# Side chains at a minibinder interface with a DUF86 protein

The starting design was a 77-residue minibinder that laid two helices against a bacterial DUF86 domain-containing protein.

Target sequence: MRPKRTPRTLEQIGDAASFVLSVTEGKTLADYAADRLLRQAVERNLEIIGEAVGRLGRDAPETVSRLSEHERIMAFRNVLIHGYDLVDDELVWDTIKTKLPVLLSEVDALLKERSR

Starting binder sequence: MKEKTYVELTSDIMVLIYRLMKLAEKNPSLIELIEELMKAYAEGIREYKSNPESRKETLEFLRKLLEIVEEELEKAQ

In silico complex, binder last:
């Protein structure tokens, strides 16, 4: 394991989370459910986030433990890759609104620690 | 104090099934159990979304499913 992979993985998580938050800002669950392009863009980036959090858990377990909802994020990725039968827009929306802001804040704090 | 919401139930079940999947990497006998739990989970979501008149019963089903997954996870650990 190389130390430089952890900052890169944290940056990947932050970039994807920031993107999802920006494209969903000001929208409602109804807007999200009605917009296939938005759903596909969000789902893609949530898969990126879950995969990257999973890598972080393997490569830097002490770092991932500081992401308070890391296991729920990884579990959510498994739901997404199982396909549309398990994808529930209400659950996706809850993840965006209640988990991603916390995740982004935690990732930003970890990246600031490393830049010193 | 209050009963878990639909989102809370489905999110918690999702996490516990994920934990079972991680254990299955070293214990493949769990795969059939996991498939059955995933099927029940998907049925609960589908029923909740398509049948508003039976949502109370579907929430009770999901509460029982959460208990079952909790018990199975404890047995597998």
């Amino acid at each position: 394991m190389r130390p430089k992979r952890t900052p890169r993985t944290l940056e990947q998580i932050g970039d994807a989370a920031s993107f999802v938050l920006s494209v969903t800002e000001g929208k409602t669950l109804a807007d999200y459910a009605a917009d296939r392009l938005l759903r596909q863009a969000v789902e893609r980036n949530l898969e990126i986030i879950g995969e990257a959090v999973g890598r972080l858990g393997r490569d830097a377990p002490e770092t991932v433990s500081r992401l308070s909802e890391h296991e729920r994020i990884m579990a959510f990725r498994n739901v997404l890759i199982h396909g549309y039968d398990l994808v529930d827009d209400e659950l996706v929306w809850d993840t965006i609104k209640t988990k991603l802001p916390v995740l982004l804040s935690e990732v930003d704090a970890l990246l600031k620690e490393r830049s010193r | 104090m209050k009963e878990k919401t639909y989102v809370e139930l489905t999110s918690d079940i999702m996490v516990l099934i994920y934990r079972l999947m991680k254990l299955a990497e070293k214990n493949p006998s769990l795969i059939e159990l996991i498939e059955e739990l995933m099927k029940a989970y998907a049925e609960g979501i589908r029923e909740y979304k398509s049948n508003p008149e039976s949502r109370k019963e579907t929430l009770e089903f999901l509460r029982k499913l959460l208990e079952i997954v909790e018990e199975e996870l404890e047995k597998a650990q």

On the binder's first helix, Met14 rested against the target's nonpolar Ala75, Phe76 and Val79, with the binder's Tyr18 alongside. Ser11, Asp12, Val15 and Arg19 of that helix gathered around the target's Glu71 and Arg72. The second helix covered target His82 and Leu86, while binder Tyr6, Val7 and Lys49 met an acidic patch formed by target Asp88, Glu90 and Asp94.

All structures and outcomes here were predicted by computation, not measured in experiments. Each candidate was made from, and compared with, the best design so far, called the parent.

## 1. Valine 15 to isoleucine

Against the parent, valine 15 to isoleucine was predicted to give a poorer binder. Valine had touched target Glu71 and Arg72, whereas isoleucine kept only Arg72, and binder Ser11 lost its backbone hydrogen bond with that arginine. The site seemed to have little spare room.

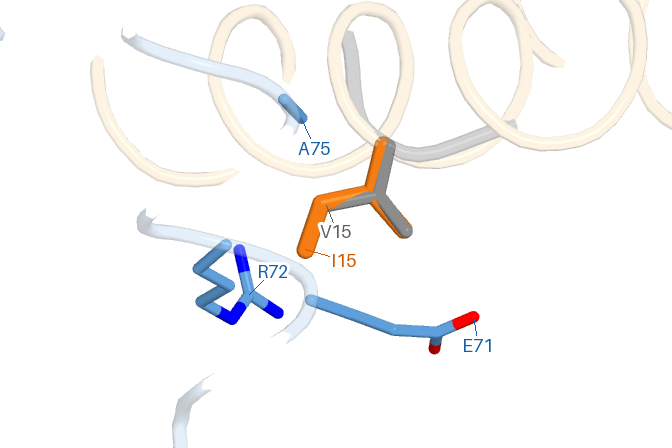
Valine 15 (gray) to isoleucine (orange), with target Glu71, Arg72 and Ala75 in blue. Each close-up shows one of several predicted models, with close polar atoms joined by dashes; some don't hold up in repeat predictions, and the text doesn't count them.

## 2. Tyrosine 18 to methionine, isoleucine 45 to methionine

With tyrosine 18 and isoleucine 45 both changed to methionine, the binder was modelled as inferior. Position 18 lost target Asn78, and position 45, on the second helix, shifted from target Asp88 to Leu86. Either flexible chain may have fitted less snugly than its stiffer predecessor.

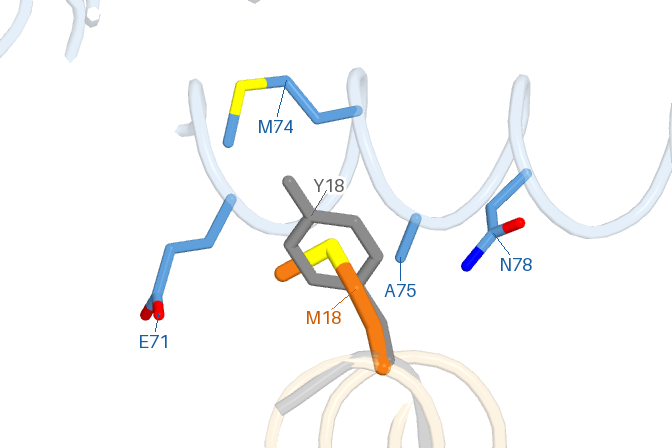
Tyrosine 18 to methionine, beside target Glu71, Met74, Ala75 and Asn78.

## 3. Methionine 14 to alanine, tyrosine 18 to phenylalanine

With methionine 14 to alanine and tyrosine 18 to phenylalanine in place, the candidate was expected to bind worse. Alanine lost target Phe76 and only grazed Ala75 and Val79, while phenylalanine, lacking the hydroxyl, lost target Glu71. Either loss could have mattered.

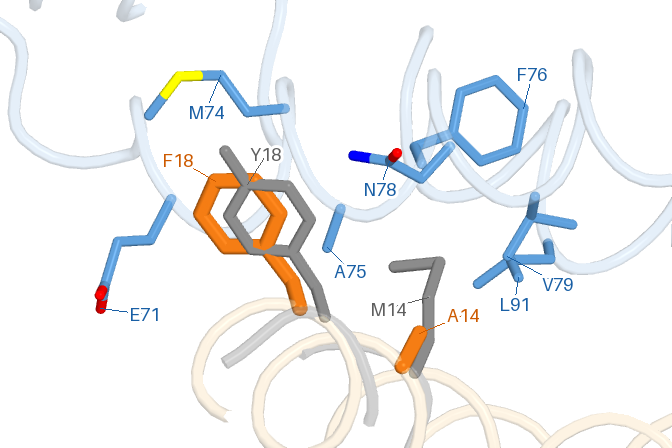
Methionine 14 to alanine and tyrosine 18 to phenylalanine, near target Glu71, Ala75, Phe76 and Val79.

## 4. Valine 7 to asparagine, valine 15 to aspartate

Valine 7 to asparagine with valine 15 to aspartate was predicted to leave a far poorer binder. The valines had touched target Glu90 and Asp94, and Glu71 and Arg72, respectively. The candidate could not be placed reliably, so repulsion between the new aspartate and Glu71 remained conjecture.

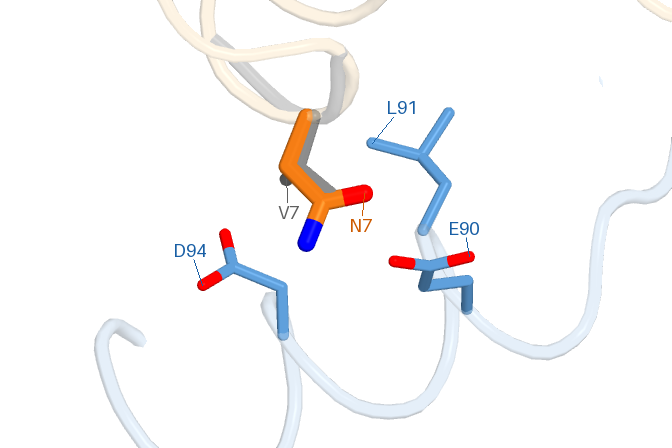
Valine 7 to asparagine, overlaid on the parent's pose near target Glu90, Leu91 and Asp94.

## 5. Valine 15 to lysine

With valine 15 to lysine installed, computed binding was far inferior. No trustworthy bound arrangement emerged to explain why. Lysine might have paired with target Glu71, but valine's other neighbour, Arg72, would have shared its positive charge.

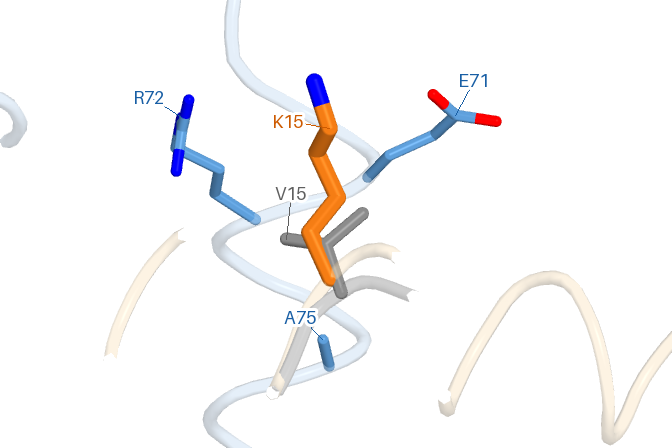
Valine 15 to lysine, near target Glu71, Arg72 and Ala75.

## 6. Valine 15 to glutamate

After valine 15 to glutamate, the candidate was expected to bind far worse. Glutamate formed a salt bridge with target Arg72 but sat close to the negative Glu71. Beside this oppositely charged pair, either charge probably met repulsion that valine avoided.

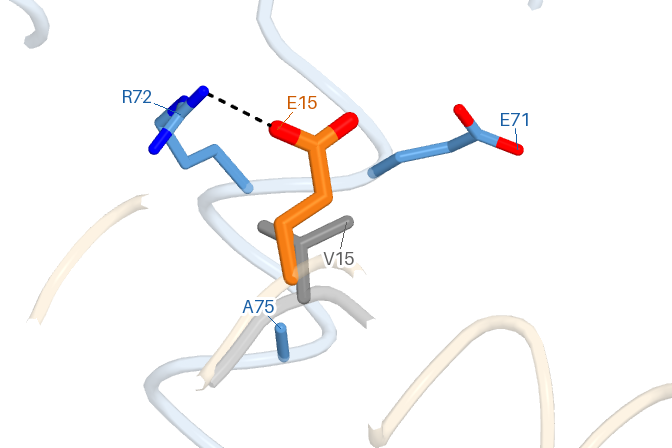
Valine 15 to glutamate, facing target Glu71, Arg72 and Ala75.

## 7. Valine 15 to tyrosine, tyrosine 18 to valine

Valine 15 to tyrosine with tyrosine 18 to valine was predicted to make a much poorer binder. Tyr15 hydrogen-bonded to target Glu71, but binder Arg19 lost its salt bridge there, and the shorter Val18 no longer reached target Glu71 or Met74. Moving the ring one helical turn apparently could not preserve its role.

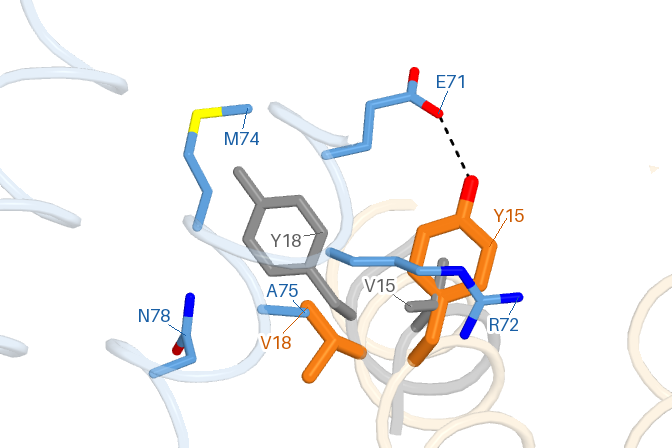
Valine 15 to tyrosine and tyrosine 18 to valine, with target Glu71, Arg72, Met74 and Asn78.

## 8. Tyrosine 6 to arginine, methionine 14 to alanine

With tyrosine 6 to arginine and methionine 14 to alanine installed, modelled binding was about equivalent, and the parent stayed. Arg6 exchanged tyrosine's hydrogen bond to target Asp88 for salt bridges with Asp88 and Glu90, while Ala14 largely vacated the nonpolar patch. A gain may have offset a loss.

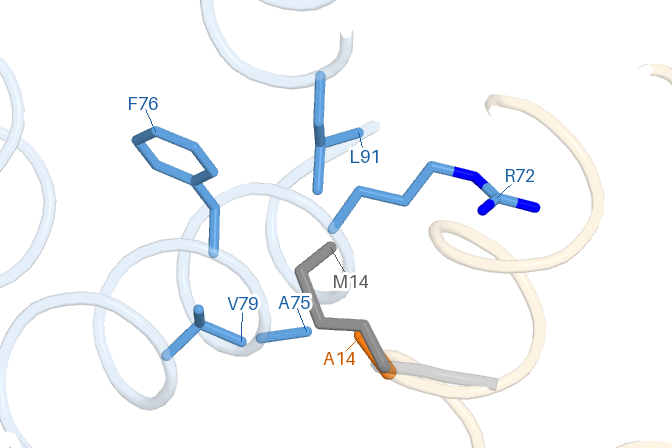
Methionine 14 to alanine, opposite target Ala75, Phe76 and Val79.

## 9. Valine 15 to tyrosine, lysine 49 to tyrosine

With valine 15 and lysine 49 both changed to tyrosine, the candidate was expected to bind worse. Tyr15 again hydrogen-bonded to target Glu71 as binder Arg19 lost its salt bridge. Tyr49 still touched target Asp88 and Glu90, but a hydrogen bond to Asp88 replaced lysine's salt bridges. Lost charge pairing was a plausible cost.

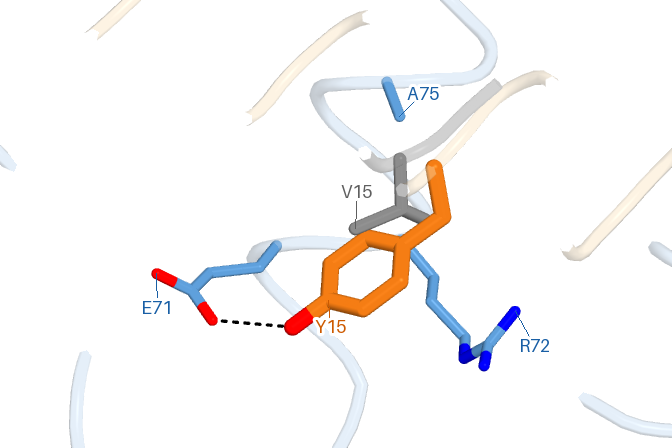
Valine 15 to tyrosine, beside target Glu71, Arg72 and Ala75.

## 10. Tyrosine 6 to leucine, alanine 42 to serine

Tyrosine 6 to leucine with alanine 42 to serine was predicted to yield a poorer binder. Leu6 lost the hydrogen bond to target Asp88 and the contact with Glu90. Ser42 stayed against target Leu86, bringing a hydroxyl to a greasy neighbour. Either change could have been a mismatch in polarity.

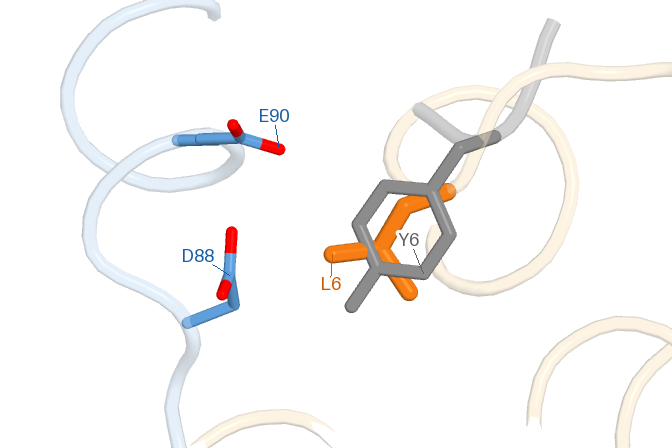
Tyrosine 6 to leucine, near target Asp88 and Glu90.

## 11. Methionine 21 to glutamine, isoleucine 31 to asparagine

With methionine 21 to glutamine and isoleucine 31 to asparagine installed, the binder was modelled as superior and became the parent. Met21 had brushed target Asn78 and His82, whereas glutamine brushed only Asn78. Position 31, on the second helix, had no lasting target contact before or after. The contacts did not explain the gain.

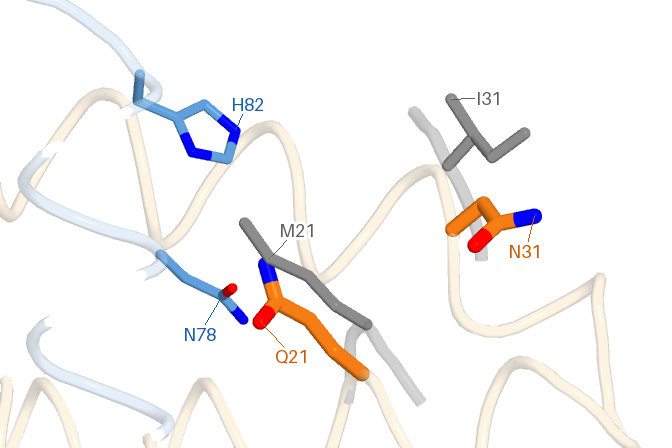
Methionine 21 to glutamine and isoleucine 31 to asparagine, with target Asn78 and His82.

## 12. Threonine 10 to leucine

With threonine 10 to leucine in place, the candidate was expected to bind better, and it was carried forward. Threonine had scarcely reached target Leu91, but leucine settled against both Leu91 and Asp88, and binder Val7 also gained Leu91. The larger nonpolar chain probably filled a gap beneath the first helix.

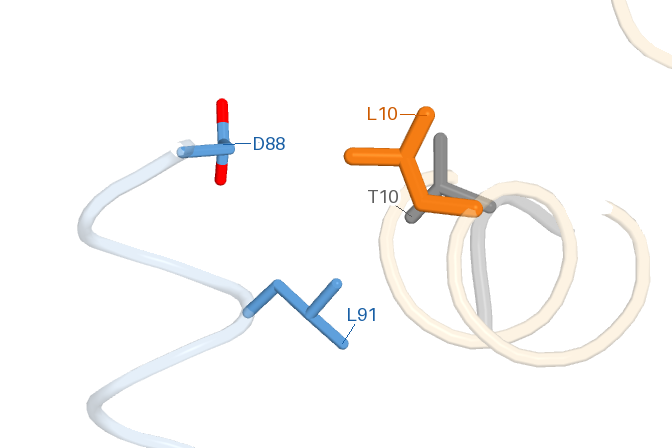
Threonine 10 to leucine, beside target Asp88 and Leu91.

## 13. Methionine 14 to leucine

Against the new parent, methionine 14 to leucine was predicted to leave binding essentially unchanged, and it was not kept. Leucine retained target Val79 but lost Ala75 and Phe76, suggesting that nonpolar bulk against Val79 was sufficient.

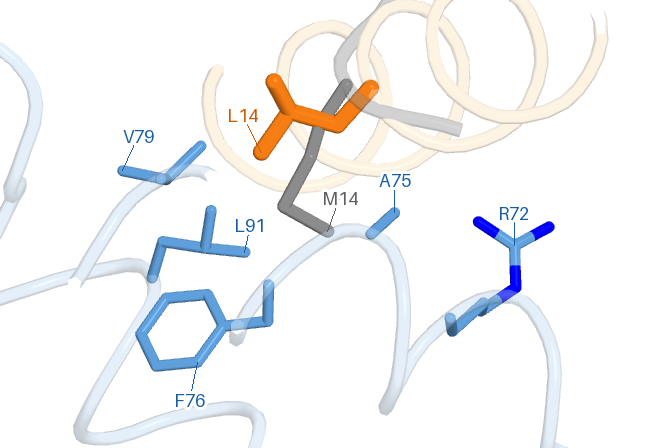
Methionine 14 to leucine, near target Ala75, Phe76 and Val79.

## 14. Valine 7 to glycine, tyrosine 48 to phenylalanine

With valine 7 to glycine and tyrosine 48 to phenylalanine installed, computed binding was inferior. Glycine only skimmed target Glu90, Leu91 and Asp94, where valine had sat firmly, and may also have loosened the helix. Position 48 stayed marginal to Glu90, making glycine the likelier, though unproven, cause.

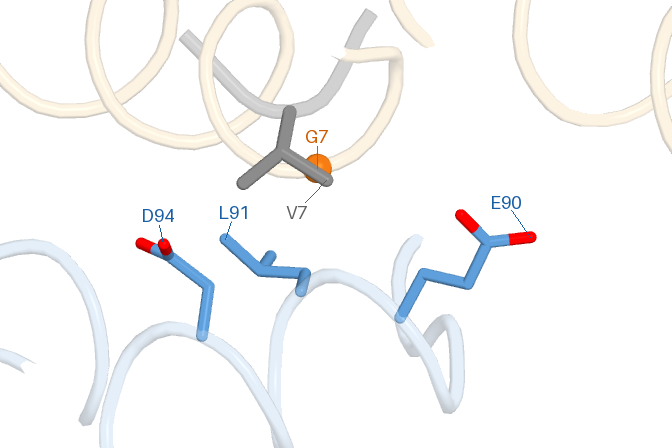
Valine 7 to glycine, facing target Glu90, Leu91 and Asp94.

## 15. Glutamate 3 to lysine, methionine 14 to alanine

After glutamate 3 to lysine and methionine 14 to alanine, the candidate was expected to bind worse. Position 3, in a loop, had no persistent target contact in either form. Alanine again left target Ala75, Phe76 and Val79 mostly uncovered, the more probable source of the decline.

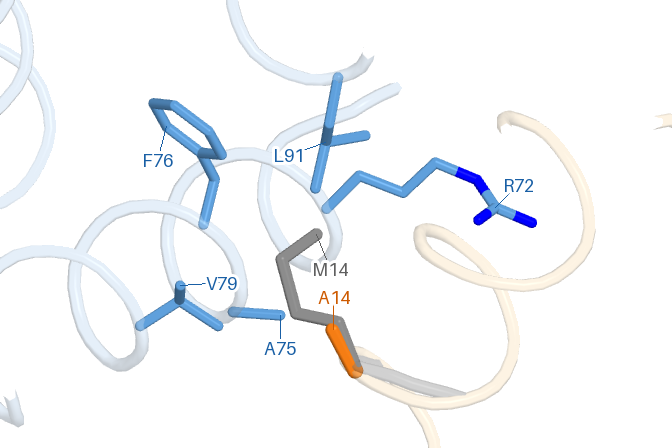
Methionine 14 to alanine, with target Ala75, Phe76, Val79 and Leu91.

## 16. Arginine 19 to tyrosine, glutamate 35 to threonine

Arginine 19 to tyrosine with glutamate 35 to threonine was predicted to leave binding about the same, so the parent stayed. Tyr19 offered target Glu71 a hydrogen bond instead of a salt bridge, perhaps an adequate substitute. Position 35 gave up only a faint contact with target His82.

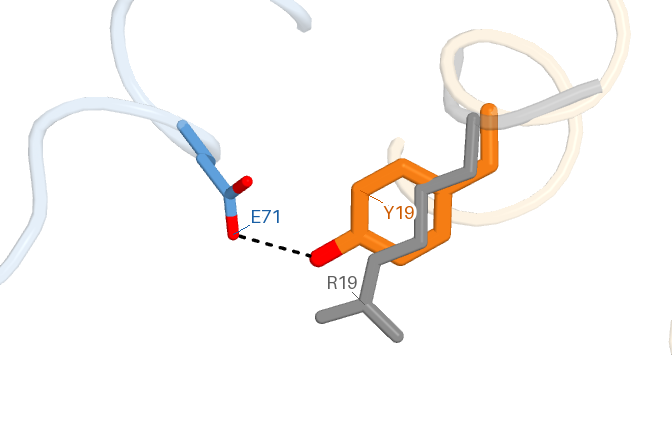
Arginine 19 to tyrosine, beside target Glu71.

## 17. Methionine 14 to arginine

With methionine 14 to arginine installed, the binder was modelled as far inferior. Arginine kept target Val79 and hydrogen-bonded to the backbone of Ala75, but lost Phe76. Binder Gln21 also lost a hydrogen bond that it made to target Asn78 in the parent. Burying a charge in this nonpolar patch was probably costly.

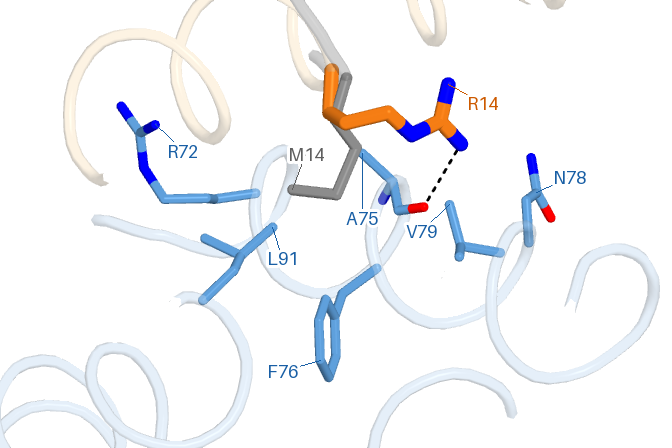
Methionine 14 to arginine, near target Ala75, Phe76, Asn78 and Val79.

## 18. Isoleucine 17 to arginine, methionine 38 to threonine

With isoleucine 17 to arginine and methionine 38 to threonine in place, the candidate was expected to bind better, and both replacements were kept. Ile17 had made no stable contact, whereas arginine lightly touched target Asn78, Val79, His82 and Leu86. On the second helix, Thr38 met both His82 and Leu86, where the parent's methionine met only His82. Broader coverage may have helped, but neither replacement was tested alone.

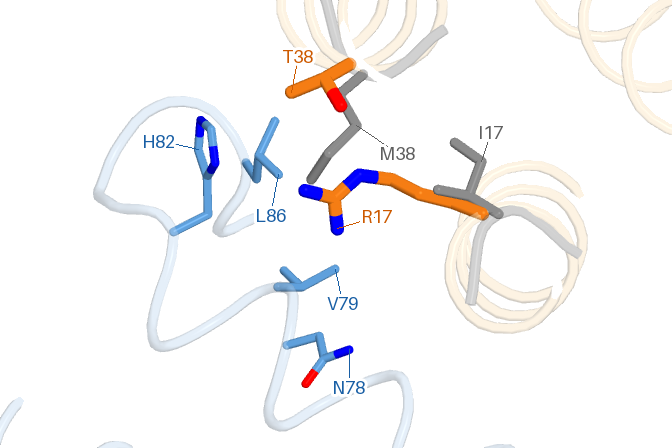
Isoleucine 17 to arginine and methionine 38 to threonine, with target Asn78, Val79, His82 and Leu86.

## The final design and the target's preferences

Candidate 18 was the best overall, predicted to bind far better than the start and with a confidently modelled interface. Its new residues were Leu10, Arg17, Gln21, Asn31 and Thr38.

Final binder sequence: MKEKTYVELLSDIMVLRYRLQKLAEKNPSLNELIEELTKAYAEGIREYKSNPESRKETLEFLRKLLEIVEEELEKAQ

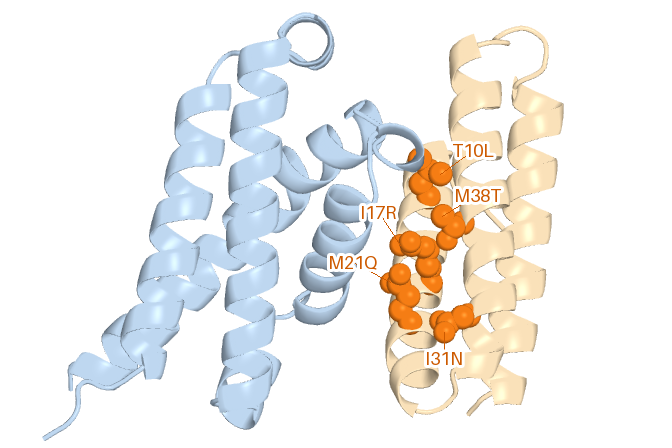
The final complex, with the target pale blue, the binder pale orange and side chains that differ from the start as orange spheres.

The predictions favored a nonpolar ridge on the binder's first helix: valine at 7 and leucine at 10 against target Leu91, methionine or leucine at 14 against Val79, and compact valine at 15 beside Glu71 and Arg72. Tyrosine at 18 also appeared preferable, although it was never replaced alone.

Around that ridge, the favored design supplied polar partners: binder Tyr6 for target Asp88, Ser11 and Asp12 for target Arg72, Arg19 for target Glu71, and Gln21 for target Asn78. On the second helix, Thr38, Tyr41 and Ile45 covered target Leu86. Gln21 with Asn31, and Arg17 with Thr38, were supported only as pairs.

The predictions argued most strongly against arginine at 14 and either charge at 15. They also disfavored extra bulk at 15 and, less certainly, trimming the side chain at 7 or 14. At positions 14 and 15, a new hydrogen bond or salt bridge did not appear to repay the loss of a well-fitted nonpolar side chain.